# Mutating a minibinder against a dienelactone hydrolase domain

The target is a dienelactone hydrolase domain-containing protein from Chloroflexota: MIVQASTVHTDPNDPAPQGYLVRPDDDKPYPGIVLIQEWWGIEPHIRELAQRLATSGFVVLVPDLYHGKIATEPNEAQKMLMATVQNMDKAIREIVLALDYLRNDAGVQPKKIGLMGFCMGGLLTYKTAERYPHLGAISPWYGGGYDPTPEDVAKVNVPVLAIYGETDGAIPVAQVKKIEKLYKDAGKDIEVRIYPNAGHAFNNPDHGMYVAEAAKDAWARAVAFFKKHLV

The starting design is a 77-residue minibinder: MRRKRFNTKYDLTNDQKAFLFSLMIELREELAYRKENGRDTSEADKQRNEMAESLADFIEDVLEPDPEFMAEMYRRQ

The predicted pose of the binder on its target:
């Protein structure tokens, strides 16, 4: 399937919020997925993932949370990290702008949007699902720092496919099982996949302990999951 | 419950501290993996690893993790 990529502006009242949009190069309606960047910005890896999703039959939007900036040295990276951490509500607001862009302006069907992210993006996937009512399904991958209360879980009302690695030092299996239990006790639709012998970021060959077999299986499941639920 | 994990002087919520801690662990584990698997020899690899190490060290300075908490955590790995 041939895809086309472009930059779009996601806020009609502010030129700064923008995103990397990839869609099938035809006139057919497709389901929409927002794919959240990692904390380094929109690196080649995330662009490649967006293209892979679009080739599978999705309209994919990656919000650029850094507005075109890329950290080139340690001091700059430190400042960008702290700015993001100290204003996570702004990051979530820009993800919501991207979700609304797909829902309202991209010709996607259905109008319930998929949300997916890795590492930092996995955490933001969960946190956005607590607030945004027009999601169809979410797939957080190795989302560190997520420690929800029962009240937080009560706000997530869509199917969840959560992907983790068994040997992930940032997210122990015990924490993953705690999250799973909280969701299941609340009657939520959650599937947790813990890949044996896979560490943190096992889907990223550039930054982590890439495990090709786990990455291939997890990806196929996520594509099938979104095709099943974004109808 | 018995003691604080972090002695940060920054005004951070519990969620913000948990995120930073998770990222610090992620960066340090990735660095160890990359060094163990030969992803530390090209100039591009060295520059990326140097940035990641500097950022992990910065996060540690921000959080000021309790030394006993950190010692126990590393002993269990």
């Amino acid at each position: 399937m041939i895809v086309q990529a472009s930059t779009v502006h996601t806020d009609p009242n502010d030129p700064a919020p923008q995103g990397y949009l990839v869609r099938p190069d035809d006139d057919k309606p497709y389901p929409g997925i927002v794919l959240i960047q990692e904390w380094w910005g929109i690196e080649p890896h995330i662009r490649e993932l967006a293209q892979r999703l679009a080739t599978s039959g999705f309209v994919v939007l990656v919000p650029d949370l850094y507005h075109g900036k890329i950290a080139t040295e340690p001091n700059e990276a430190q400042k960008m990290l702290m700015a993001t951490v100290q204003n996570m509500d702004k990051a979530i607001r820009e993800i919501v702008l991207a979700l609304d862009y797909l829902r309202n302006d991209a010709g996607v069907q259905p109008k319930k949007i998929g949300l997916m992210g890795f590492c930092m993006g996995g955490l933001l996937t969960y946190k956005t699902a607590e607030r945004y009512p027009h999601l169809g399904a979410i797939s957080p991958w190795y989302g560190g720092g997520y420690d929800p209360t029962p009240e937080d879980v009560a706000k997530v009302n869509v199917p969840v496919l959560a992907i983790y690695g068994e040997t992930d030092g940032a997210i122990p299996v015990a924490q993953v099982k705690k999250i799973e239990k909280l969701y299941k006790d609340a009657g939520k639709d959650i599937e947790v996949r813990i890949y044996p012998n896979a560490g943190h970021a096992f889907n990223n060959p550039d930054h982590g302990m890439y495990v090709a077999e786990a990455a291939k299986d997890a990806w196929a499941r996520a594509v099938a999951f979104f095709k099943k639920h974004l109808v | 419950m018995r003691r604080k994990r972090f002695n940060t002087k920054y005004d951070l919520t519990n969620d913000q501290k948990a995120f930073l801690f998770s990222l610090m662990i992620e960066l340090r584990e990735e660095l160890a993996y990359r060094k163990e698997n030969g992803r530390d020899t090209s100039e591009a690899d060295k520059q990326r690893n140097e940035m990641a190490e500097s950022l992990a060290d910065f996060i540690e300075d921000v959080l000021e993790p309790d030394p006993e908490f950190m010692a126990e955590m590393y002993r269990r790995q």

The binder lays two helices across the target. The first runs from the target's L81 and V85, past W39 and G144, to H200 and G208; the second rests along P74, Q78 and M82. Structures and binding changes all come from a prediction model and its score, not from experiments.

Each candidate is made from the best design so far, the reference, and compared with it. Mutated positions belong to the binder, and the residues they touch belong to the target.

## F to V at position 58

F58, on the second helix, packs against Q78 and M82. With valine, predicted affinity falls sharply, and the model finds no convincing pose. Valine probably cannot span the surface the ring covers.

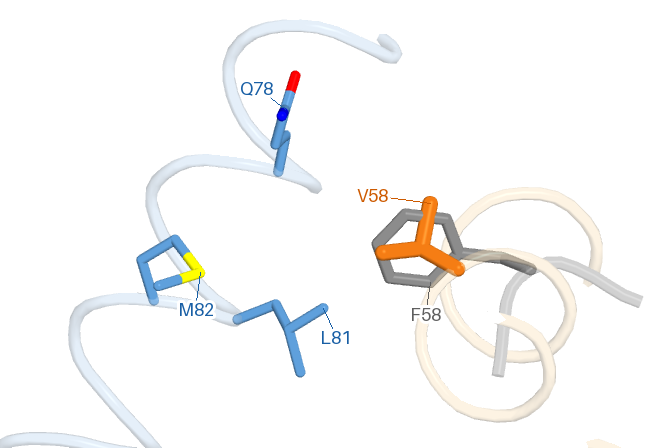
F to V at position 58 near Q78, L81 and M82, with the old side chain gray, the new one orange and target residues blue. Throughout, dashed lines are the polar contacts of just the one model drawn; some don't hold up in repeat predictions, and the text doesn't count them.

## L to F at position 20

L20, on the first helix, sits against L81 and V85. The candidate is far inferior by the score and has no reliable placement. Phenylalanine is also hydrophobic, so the likely trouble is size or shape.

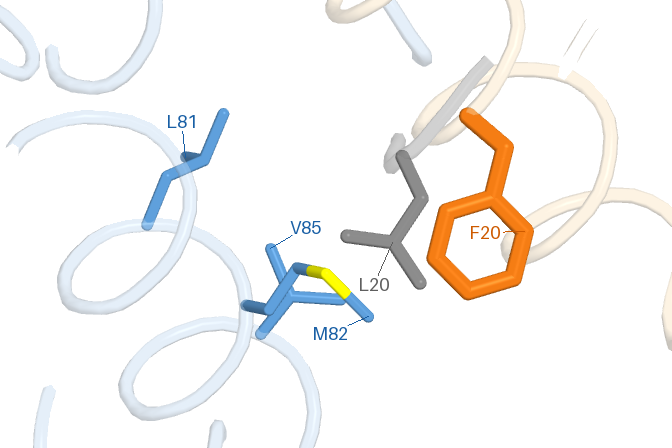
L to F at position 20, beside L81, M82 and V85.

## L to E at position 20, L to R at 55, I to T at 59

All three original residues touch L81; L20 also meets V85, and L55 meets W39 and Q78. Predicted affinity falls steeply, leaving no credible pose. Polar and charged groups plausibly suit this greasy patch poorly, though no single mutation can be blamed.

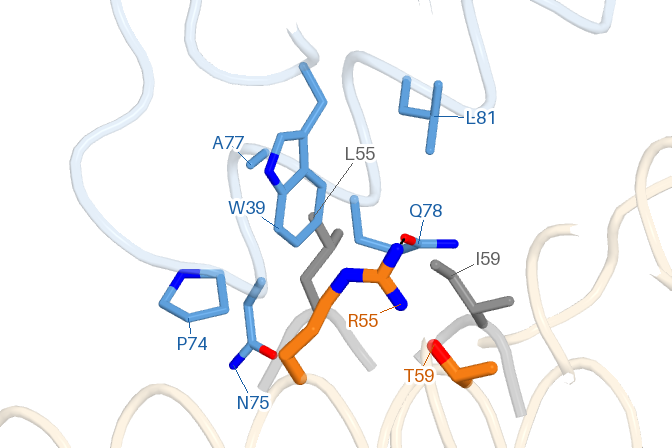
L to R at position 55 and I to T at 59, with W39, Q78 and L81.

## E to F at position 26

E26, on the first helix, packs on H200 and hydrogen-bonds to it. Predicted affinity holds about level, and the reference stays. The ring lies against H200, A201, H207 and M209, so broader packing may offset the lost bond.

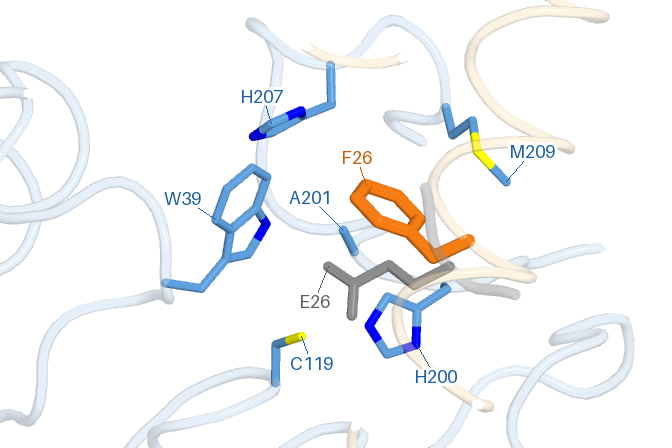
E to F at position 26, among H200, A201, H207 and M209.

## R to L at position 39

The binder's R39, in a loop, only grazes P205 and D206. This candidate is inferior by the score. Leucine makes no lasting target contact, and the contacts hardly explain the decline.

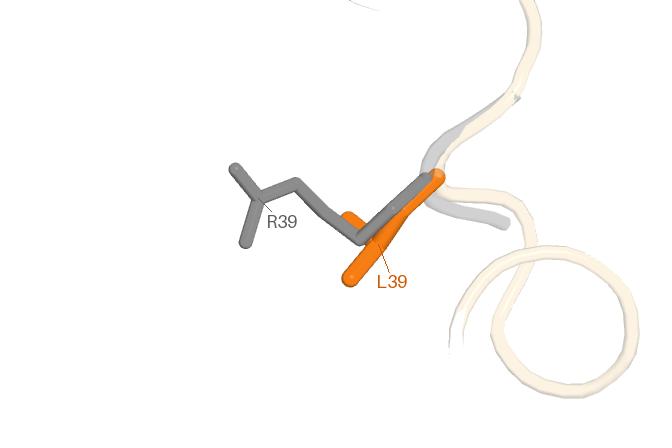
R to L at position 39, with the old binder laid onto the new pose and no target residue close enough to draw.

## R to E at position 39

Here the same arginine, at the fringe of P205 and D206, gives way to the opposite charge. The score is essentially unchanged, so R39 stays. Glutamate just brushes G208. Taken with leucine, this suggests the loop prefers a polar residue without needing a positive one.

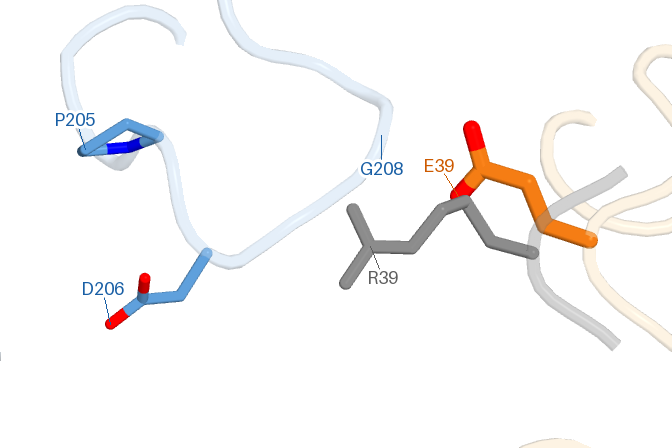
R to E at position 39, near P205, D206 and G208.

## L to F at position 23

L23, on the first helix, packs on the target's W39 and L81. Predicted affinity rises sharply, and the candidate becomes the reference. F23 has the same partners, so the larger, flat ring probably fills the space beside the tryptophan more completely.

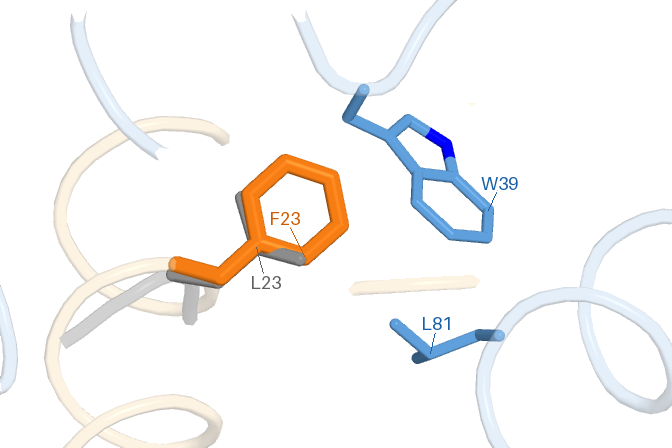
L to F at position 23, against W39 and L81.

## F to I at position 58

F58 still covers Q78 and M82. Isoleucine proves far inferior by the score, with no dependable pose. Like valine, it is β-branched and lacks a ring, suggesting that hydrophobicity alone is insufficient here.

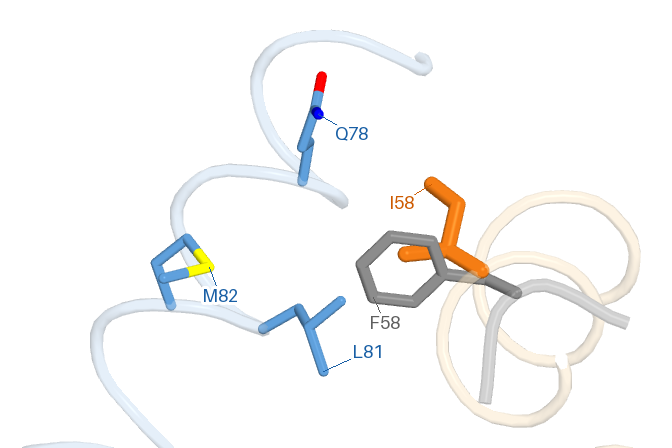
F to I at position 58, beside Q78, L81 and M82.

## L to I at position 20, R to N at 48, M to Y at 73

In this reference, L20 touches L81, M82 and V85. R48 packs on W40 and H207, hydrogen-bonds to H207 and forms a salt bridge with E43. M73, on the third helix, has no stable contact. Predicted affinity falls a long way, and the placement becomes uncertain. Asparagine lacks arginine's reach and charge, and isoleucine reshapes a packed position, but the effects cannot be separated.

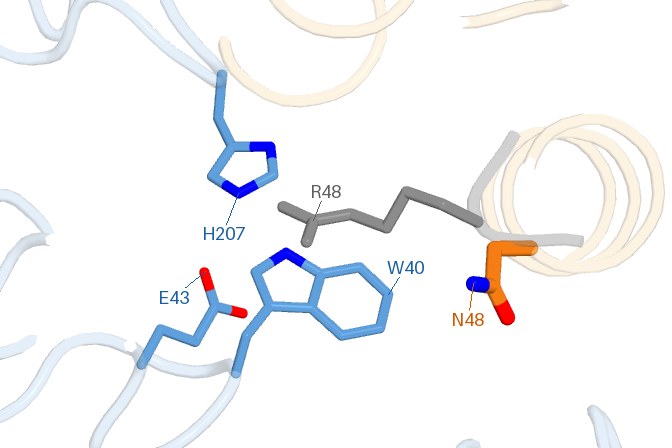
R to N at position 48 near W40, E43 and H207, with the candidate laid onto the earlier design's pose.

## S to M at position 22

S22, on the first helix, rests on G144. The methionine candidate is much inferior by the score and cannot be placed with confidence. Glycine lets the helix approach the target's backbone closely, probably leaving no room for a long side chain.

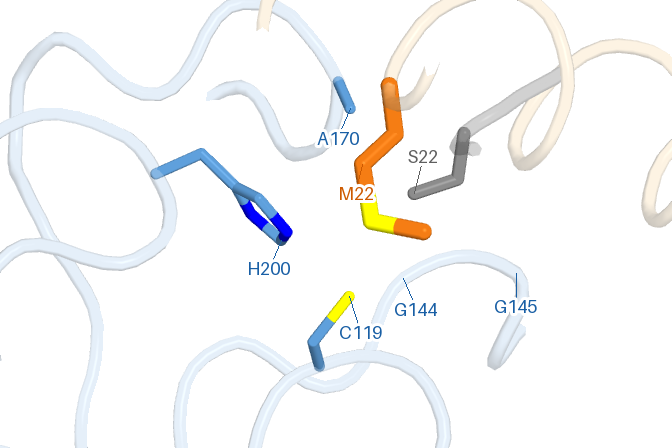
S to M at position 22, near G144, G145 and A170.

## S to A at position 22

The same serine on G144 now loses its hydroxyl. Predicted affinity rises, making this the reference. A22 keeps the G144 contact, although the binder's E30 stops packing on H207 and R48 loses its hydrogen bond there. Alanine is small and favors helices, which likely suits the tight spot.

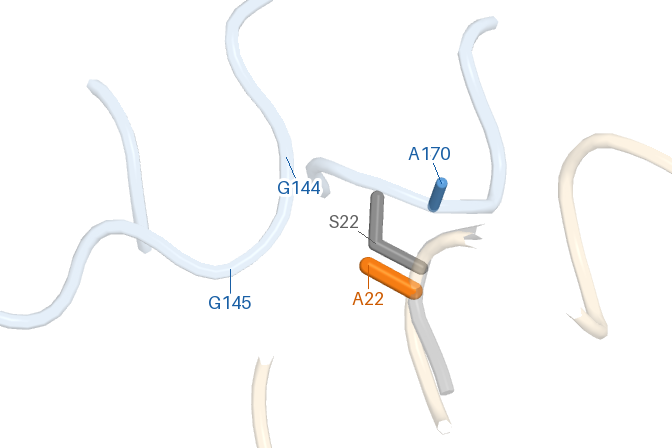
S to A at position 22, with G144, G145 and A170.

## F to K at position 23, R to H at 39, F to L at 58

F23 packs on W39 and L81, the binder's R39 now hydrogen-bonds to the D206 backbone, and F58 covers Q78 and M82. Predicted affinity falls heavily, and no trustworthy pose emerges. Losing both rings and putting a charge in a hydrophobic spot are plausible causes, though neither is isolated.

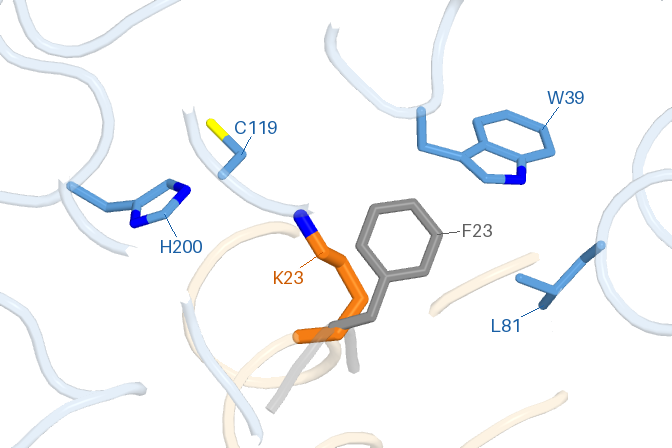
F to K at position 23 near W39 and L81, with the candidate laid onto the earlier design's pose.

## A to I at position 18

A18, on the first helix, touches G145. The candidate is far inferior by the score. I18 still meets G145; elsewhere, the binder's E30 regains H207 while R48 loses its salt bridge to E43. The added bulk may nudge the binder, but the contacts leave the cause unclear.

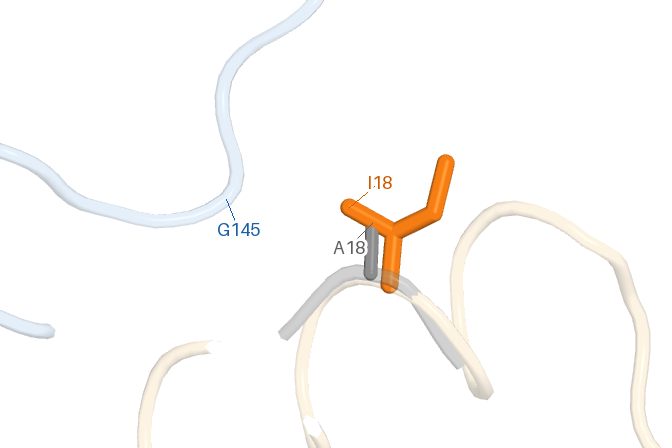
A to I at position 18, beside G145.

## N to R at position 14, A to I at 18, E to Q at 26

N14 has no consistent contact, A18 touches G145, and E26 packs on and hydrogen-bonds to H200. Predicted affinity rises, and all three mutations enter the reference.

R14 grazes D147, I18 packs on G145 and D147, and Q26 preserves both interactions with H200. The binder's F6, Y10 and L12 gain contacts with Q78, M82 and Q86 respectively, while its D15 loses a salt bridge to K127 and its L27 leaves W40. A less negative binder may sit better near D147. Because I18 fares badly alone, its effect evidently depends on context, and no one mutation earns the credit.

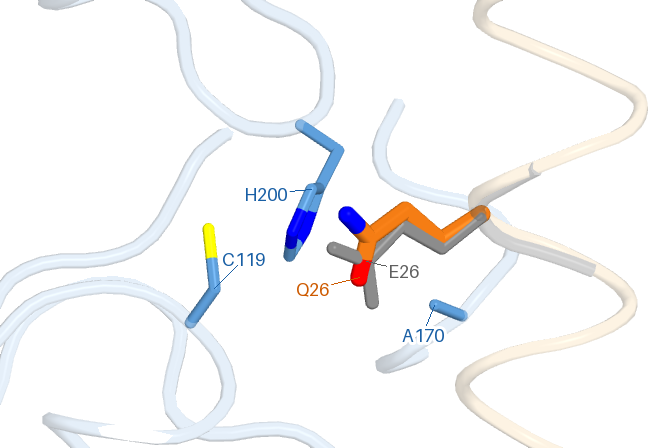
E to Q at position 26, with C119, A170 and H200.

## D to S at position 11

D11, in a loop, makes only glancing contact with Q86. Predicted affinity barely moves, and the mutation is not kept. S11 hydrogen-bonds to Q86 through its backbone, so the side chain may matter little.

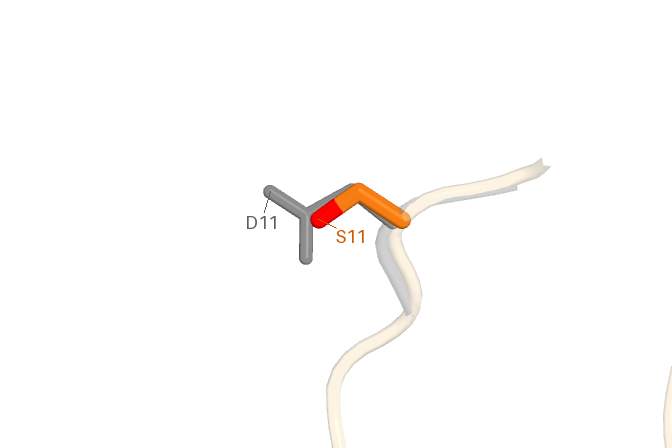
D to S at position 11, with no target residue close enough to draw.

## F to Y at position 6, Q to E at 16, Y to A at 33

F6 packs on Q78 and Y33 on M209. Q16 lies against V85 and Q86 and hydrogen-bonds to the V85 backbone. The candidate is comparable by the score, so the reference stands.

Y6 keeps Q78, A33 meets G208, and E16 retains its packing but has no amide to donate the bond. The binder's Q26, L27 and E30 pick up C119, W40 and H207 respectively, while its R48 leaves H207. These positions may be tolerant, or gains and losses may cancel.

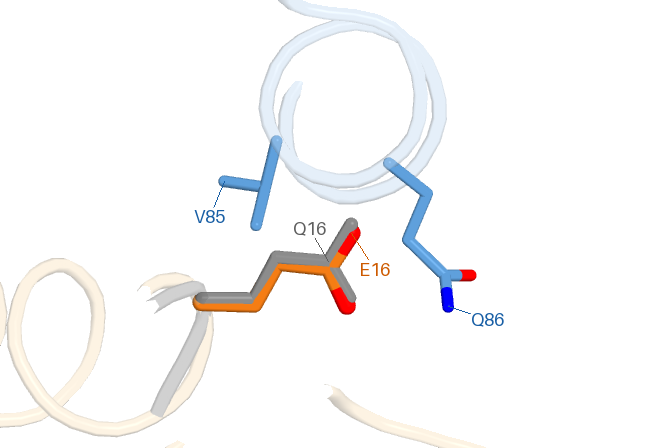
Q to E at position 16, beside V85 and Q86.

## Q to M at position 26, R to E at 39, A to Q at 52

Q26 hydrogen-bonds to H200, the binder's R39 bonds to the D206 backbone, and A52 packs on W40. Predicted affinity falls markedly, and none of the mutations is kept.

The pose shifts. M26 packs on the target's W39, C119 and H200, while E39 and Q52 make no persistent contact. The binder's F19 trades M120 for L81, its R34 gains a salt bridge to E73, and its F6 and L20 lose Q78 and L81 respectively. Earlier candidates tolerate a hydrophobic residue at 26 and glutamate at 39, so crowding at 52 is a suspect, though it is never tested alone.

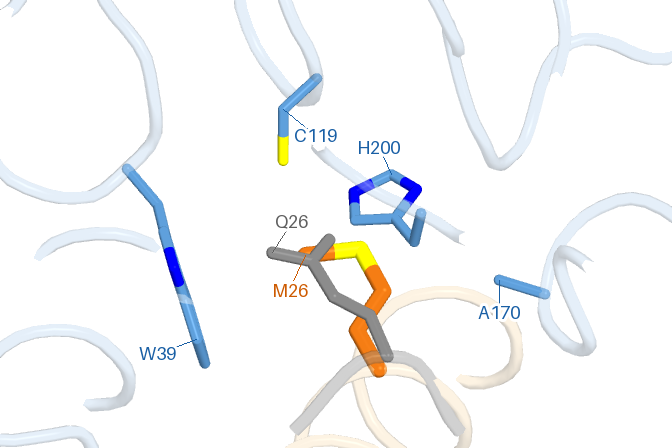
Q to M at position 26, among W39, C119, A170 and H200.

## The final design

The best design carries N to R at position 14, A to I at 18, S to A at 22, L to F at 23 and E to Q at 26, all on the first helix. It is far superior to the start by the score, with a confidently predicted interface.

Its sequence is: MRRKRFNTKYDLTRDQKIFLFAFMIQLREELAYRKENGRDTSEADKQRNEMAESLADFIEDVLEPDPEFMAEMYRRQ

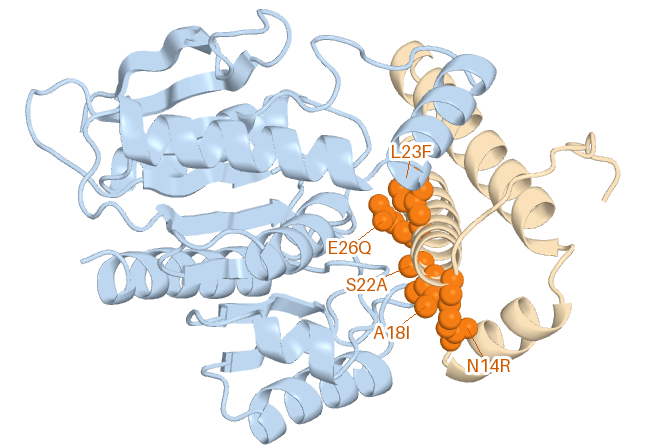
The final complex, with the target pale blue, the binder pale orange and side chains that differ from the start as orange spheres.

## What this target wants

The predictions favor a well-fitted hydrophobic core over the target's W39, L81, M82 and V85: phenylalanine at binder positions 23 and 58, and leucine at 20. The binder's F19, M51, L55 and I59 complete the modelled packing, although none is tested alone. Position 22, facing G144, does best with a small alanine.

Around that core, the favored design has glutamine at 26 bonding to H200 and arginine at 48 pairing with E43. Isoleucine at 18 is favored only alongside R14 and Q26. Position 11 appears more forgiving, as do 6, 16 and 33 when changed together.

The predictions argue against a long side chain at 22, a ring at 20, β-branched replacements at 58 and leucine at 39. Combinations that put charge into the hydrophobic core also fare poorly.